# Side-chain swaps in a minibinder against translation initiation factor IF-3

The target was translation initiation factor IF-3 from Katanobacteria.

Target sequence: MIYGKLTLVVAHGGSIDKTYQINHRIKYPKLRVILGTGENLGVLTTQEALKVAEEHDLDVVVITENTDPPVARIVDFNKFLYAEKKKASETRGKSKQTEIKELRLSPTISGGDITQRANRAKEFLSSGNMVKVTLTMKGRQALHPEVAQDKMKQFSAQIQAFAKAEADIRRVGNTLSIIFVKK

Starting minibinder: QYYFYLIFTTDDDGIVIVVYVKYIDDNTVKLTFQYKSRKDGEYYEVTYTVDTDGDDVEDIAEENVEEILEEQ

All structures and binding effects described here came from computation, not from measurement.

## Mutant 1: E42->G

The E42->G variant was predicted to keep the affinity of the starting design. Binder E42, on strand 4, had only grazed target K96, and glycine made no lasting contact. A backbone hydrogen bond between binder Y5 and target A11 also disappeared. Although glutamate and lysine carry opposite charges, this glancing pair apparently contributed little. The starting sequence remained the working design.

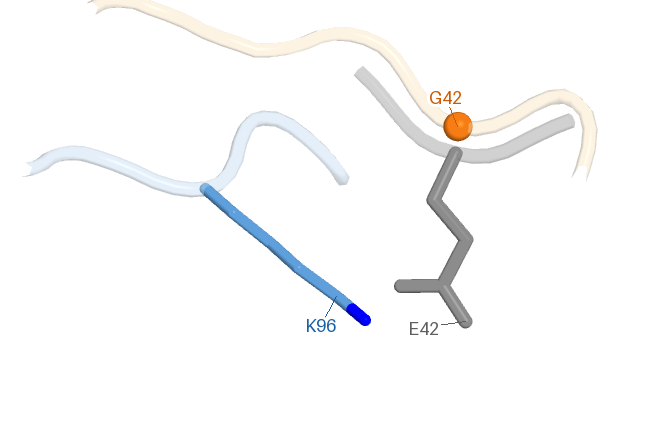
Binder E42->G beside target K96, with the old side chain in gray, the new residue in orange and the target residue in blue. Throughout, dashed lines are the polar contacts of just the one model drawn; the text counts only contacts that most of the models share.

## Mutant 2: E63->L

Binding was modelled for E63->L, and the swap hurt it. On helix 1, binder E63 had formed a salt bridge with target R104 and rested against target T136, to which it also hydrogen-bonded. Leucine, with no charge or polar side-chain atoms, merely brushed target R104, T136 and T175.

The swap did remove a negative charge near target E102, and binder E45 gained a hydrogen bond to target Q97, but the lost polar contacts were probably worth more. E63 was kept.

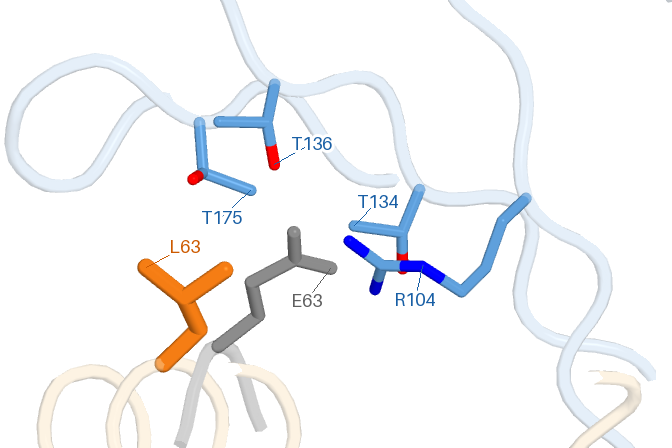
Binder E63->L among target R104, T134, T136 and T175.

## Mutant 3: V16->T and E62->D

Against the working design, V16->T with E62->D likely won on predicted binding. Binder position 16, on strand 2, had no stable target contact as either valine or threonine. On helix 1, binder E62 had leaned on target L6, whereas the shorter aspartate only skimmed target I16.

The binder also shifted on the target. Its F8 met target I16, its Y43 met target T91, and its E45 hydrogen-bonded to target Q97. Meanwhile, binder Y5 lost its backbone bond to target A11, and binder L6 and I7 lost their packing against target L8 and V9. The gain may have come from this repositioning, since the new side chains explained little themselves, and neither swap could be credited alone. Both entered the working design.

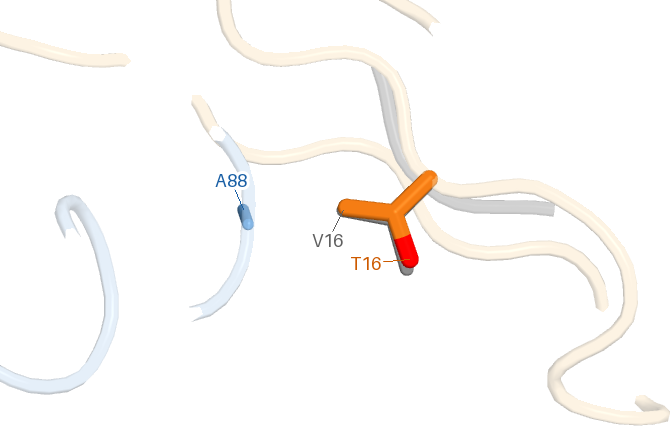
Binder V16->T near target A88, with the old binder laid onto the new pose.

## Mutant 4: N64->H

Predicted binding after N64->H was stronger. In the working design, N64 on helix 1 had hydrogen-bonded to target K132; histidine bonded to target E102 instead. The binder moved again, and its F8 left target I16.

Histidine reaches farther than asparagine and can donate a hydrogen bond from its ring, so it may have been a better partner for the target's carboxylate. The swap was carried forward alongside T16 and D62.

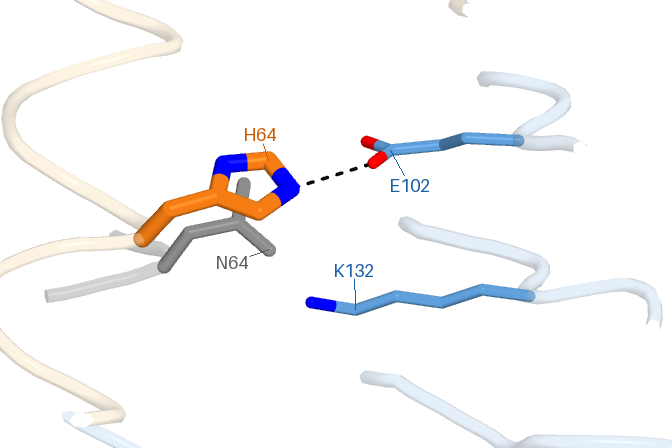
Binder N64->H with target E102 and K132.

## Mutant 5: Y20->F

For Y20->F, the computed change in binding was negligible. Binder Y20, on strand 2, had lain against target K85. Phenylalanine kept that contact and added target A88, while a shift in pose brought binder F8 against target L6. The tyrosine hydroxyl thus seemed dispensable, and the extra packing brought no evident reward. The working design retained Y20.

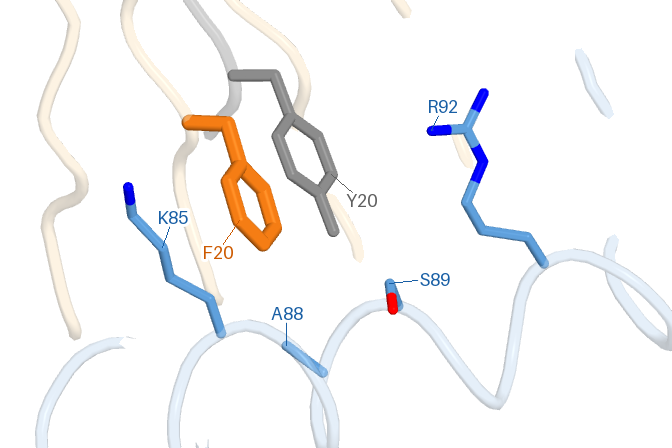
Binder Y20->F beside target K85, A88, S89 and R92.

## Mutant 6: T9->D and Q34->P

The predicted outcome of T9->D with Q34->P was no real change in binding. Binder position 9, on strand 1, held no persistent contact before or after. On strand 3, binder Q34 had packed against target R92, which proline scarcely reached, and binder I7 picked up target T19.

Proline lacks a backbone NH and usually suits strands poorly, so the contacts left its tolerance here unexplained. Neither swap was kept.

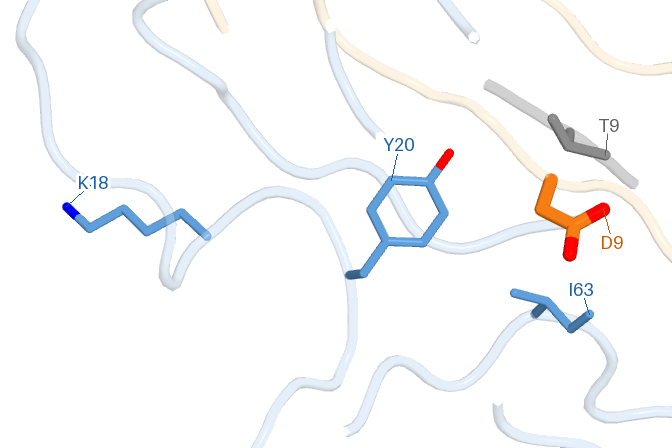
Binder T9->D with target K18, Y20 and I63.

## Mutant 7: Y2->V

The Y2->V variant was expected to match the affinity of the working design. Binder Y2, on strand 1, had made only light contact with target Y3. Valine had no regular partner, and the pose shifted. The aromatic ring was probably too peripheral for its removal to matter. The working design stayed as it was.

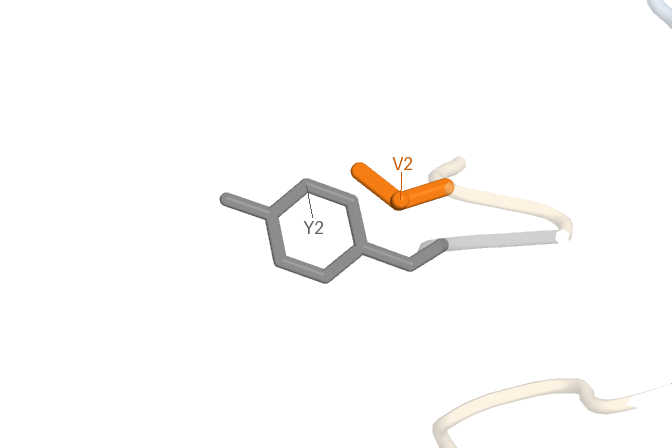
Binder Y2->V, with the old binder overlaid on the new pose and no target residue close enough to draw.

## Mutant 8: E66->M

Binding was computed for E66->M, which neither helped nor hurt. On helix 1, binder E66 had just reached target V172. Methionine settled against target H12 as the binder moved. A flexible, nonpolar side chain can fit well against a histidine ring, but this contact apparently offered no net advantage, and the swap was set aside.

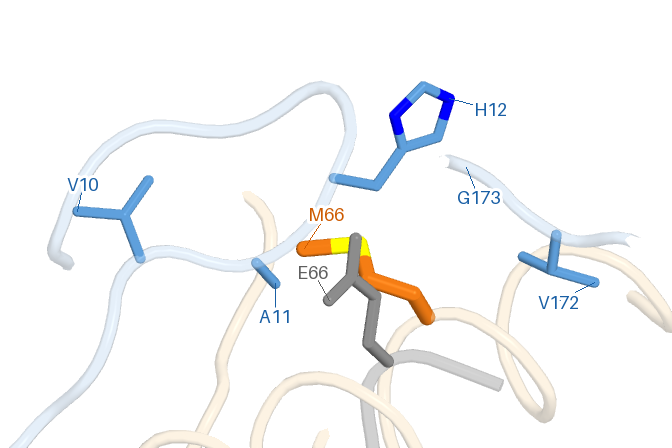
Binder E66->M among target V10, A11, H12, V172 and G173.

## Mutant 9: Y20->T and I60->Y

Against the working design, Y20->T with I60->Y likely tied on predicted binding. The small threonine at binder position 20 lost touch with target K85, while tyrosine at position 60, on helix 1, lay against target R104 as isoleucine had.

In the shifted pose, binder E58 gained packing and a salt bridge with target K18. However, binder D55 lost its salt bridges to target R104 and K138, and binder E45 lost its hydrogen bond to target Q97. Gains and losses may have cancelled. Neither swap went forward.

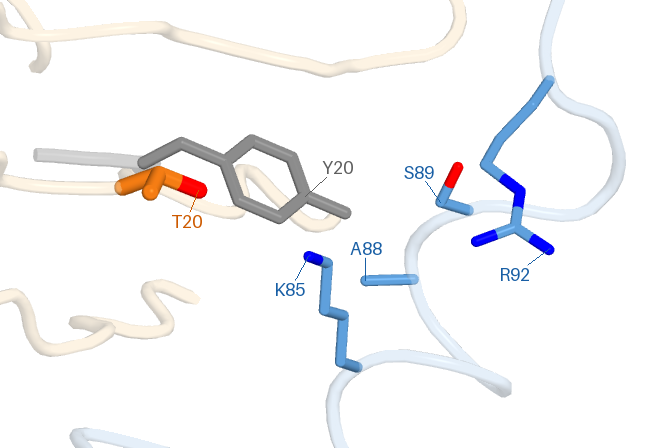
Binder Y20->T beside target K85, A88, S89 and R92.

## Mutant 10: E42->R and T49->Y

Modelled binding after E42->R and T49->Y, both on strand 4, was about the same. Binder R42 rested against target K96 as E42 did in the working design, though it now brought like charges together. Binder Y49 preserved threonine's backbone hydrogen bonds to target I100 and E102 and its contact with target K101. Elsewhere, binder T47 gained contact with target E99, and binder E45 lost its bond to target Q97.

Strands pair through main-chain atoms, which may explain why such different side chains were tolerated. Neither swap was adopted.

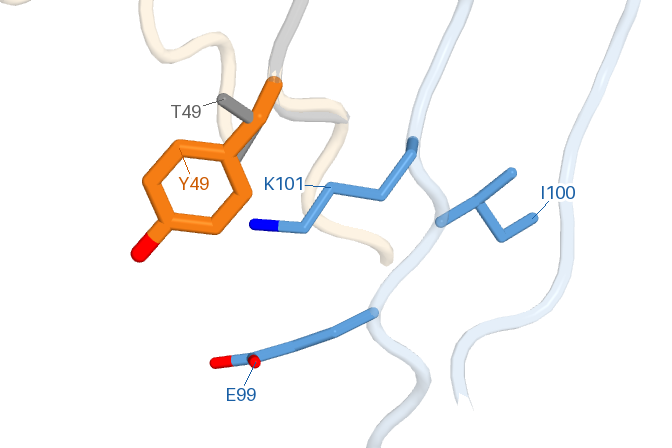
Binder T49->Y with target E99, I100 and K101, the old binder superimposed on the new pose.

## Mutant 11: F4->I

The calculations showed essentially no change in binding for F4->I. Binder F4, on strand 1, had brushed target I2 and K5, and isoleucine formed no lasting contact. As at position 2, a ring that hardly engaged the target appeared expendable. The working design still kept F4.

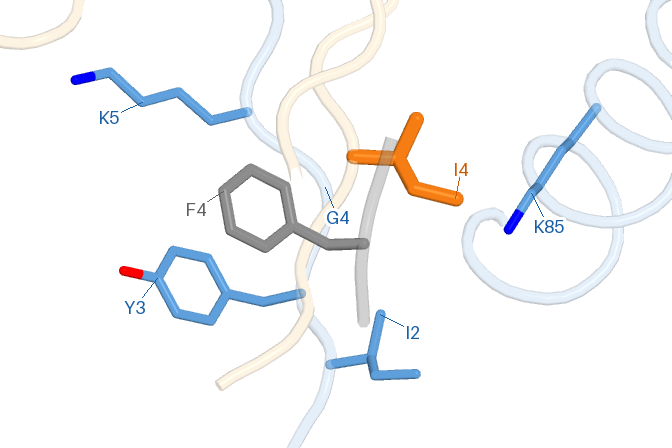
Binder F4->I near target I2, Y3, G4, K5 and K85.

## Mutant 12: T10->H and V46->N

The computed outcome of T10->H with V46->N was no appreciable change in binding. Binder T10, in a loop, had sat against target I16, whereas histidine only grazed target S15 and I16. On strand 4, binder V46 had lightly touched target T98 and I100, and asparagine hydrogen-bonded to that threonine. The pose also shifted.

A new hydrogen bond often replaces one made with water, so its benefit may have been small, or offset by the looser loop contact. Both swaps were left behind.

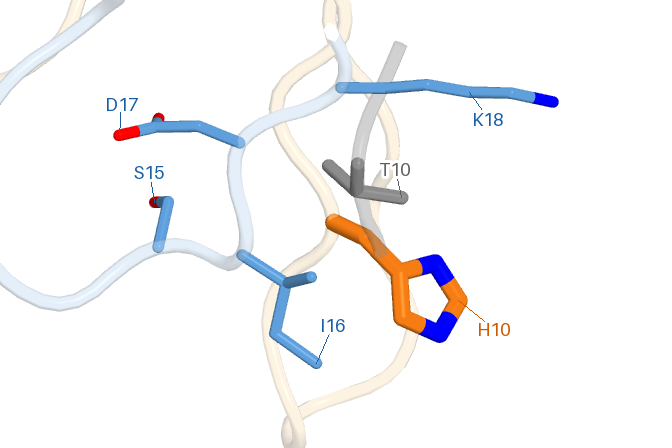
Binder T10->H beside target S15, I16, D17 and K18.

## Mutant 13: T9->D

The T9->D variant was predicted to retain the working design's affinity. Binder T9 had no consistent partner, and aspartate made only glancing contact with target G4 in a shifted pose. With the swap now separated from Q34->P, the result suggested that a negative charge at this strand 1 position mattered little. T9 stayed.

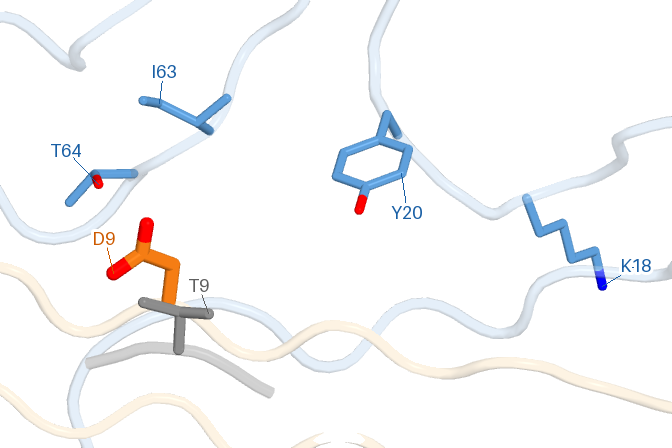
Binder T9->D with target K18, Y20, I63 and T64.

## Mutant 14: L6->F and E70->D

Binding was modelled for L6->F with E70->D, and the pair made no real difference. On strand 1, binder L6 had contacted the target's own L6; the larger phenylalanine lay against target T7 and L8. On helix 1, binder D70 kept glutamate's contact with target V172 and added a salt bridge to target R170.

As the pose shifted, binder H64 gained a hydrogen bond to target K132, and binder T49 lost its packing against target K101. The added polar contacts did not translate into a predicted gain, and neither swap was retained.

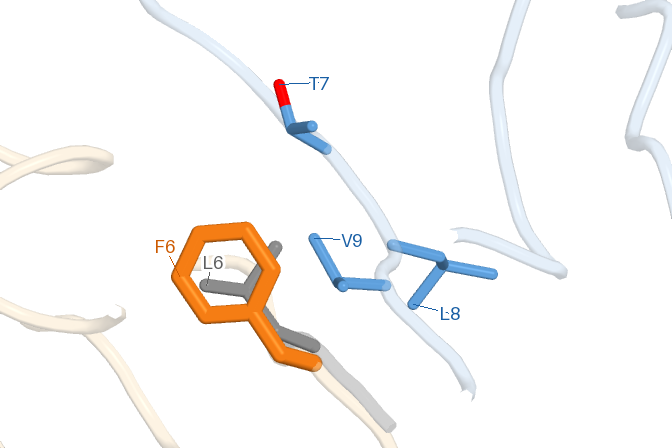
Binder L6->F near target T7, L8 and V9, with the old binder laid onto the new pose.

## Mutant 15: L6->V and E70->M

Against the working design, L6->V with E70->M likely drew level on computed binding. The binder moved, and its smaller V6 only skimmed target L6, T7 and E84. Binder M70 still rested against target V172. Glutamate, aspartate and methionine had all made that contact, suggesting that it did not depend on charge. The working design was unchanged.

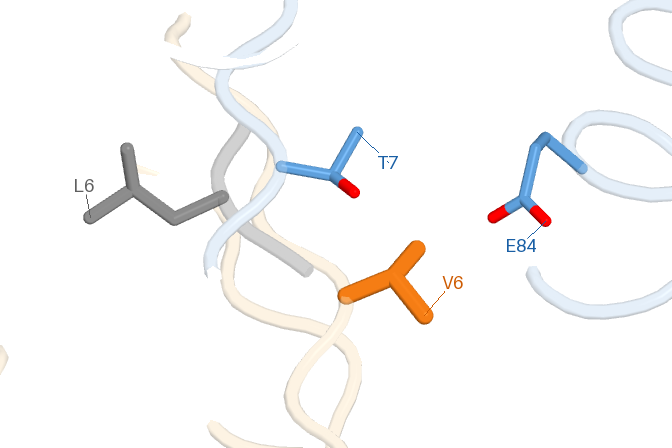
Binder L6->V near target T7 and E84, with the old binder overlaid on the new pose.

## The overall best design

The best design was mutant 4, which carried V16->T, E62->D and N64->H. Its predicted binding was far better than that of the starting design, and its interface was modelled with confidence.

Final sequence: QYYFYLIFTTDDDGITIVVYVKYIDDNTVKLTFQYKSRKDGEYYEVTYTVDTDGDDVEDIADEHVEEILEEQ

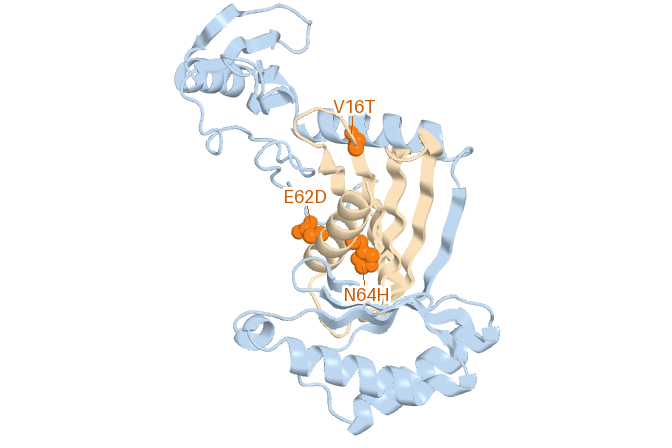
The whole final complex, with the target in pale blue, the binder in pale orange and the side chains changed by V16->T, E62->D and N64->H as orange spheres.

## What this target wants from a binder

The predictions favored a binder that paired a strand with the target's K96 to E102 segment, through the backbone of binder Y43, E45, T47, T49 and D51. Aromatic and aliphatic side chains lined this pairing: binder Y44 against target K96, Y48 against target I100 and K132, and V50 and I60 against target R104.

They also favored acidic side chains facing the target's basic ones. Binder E45 paired with target R92, D51 with R120, D53 with R117, D55 with R104 and K138, E63 with R104, E67 with K132, and E71 with R170. Of these acids only E63 was swapped, and the predicted loss argued against trading its carboxylate for a hydrophobic group. Next to it, histidine was preferred to asparagine at binder position 64, facing target E102. Binder T16 and D62 were favored as a pair.

The predictions gave little reason to chase extra contacts for their own sake. The swaps tried on binder strand 1 left computed binding about level, as did mutants with new packing at positions 20 and 66 or a new salt bridge at position 70.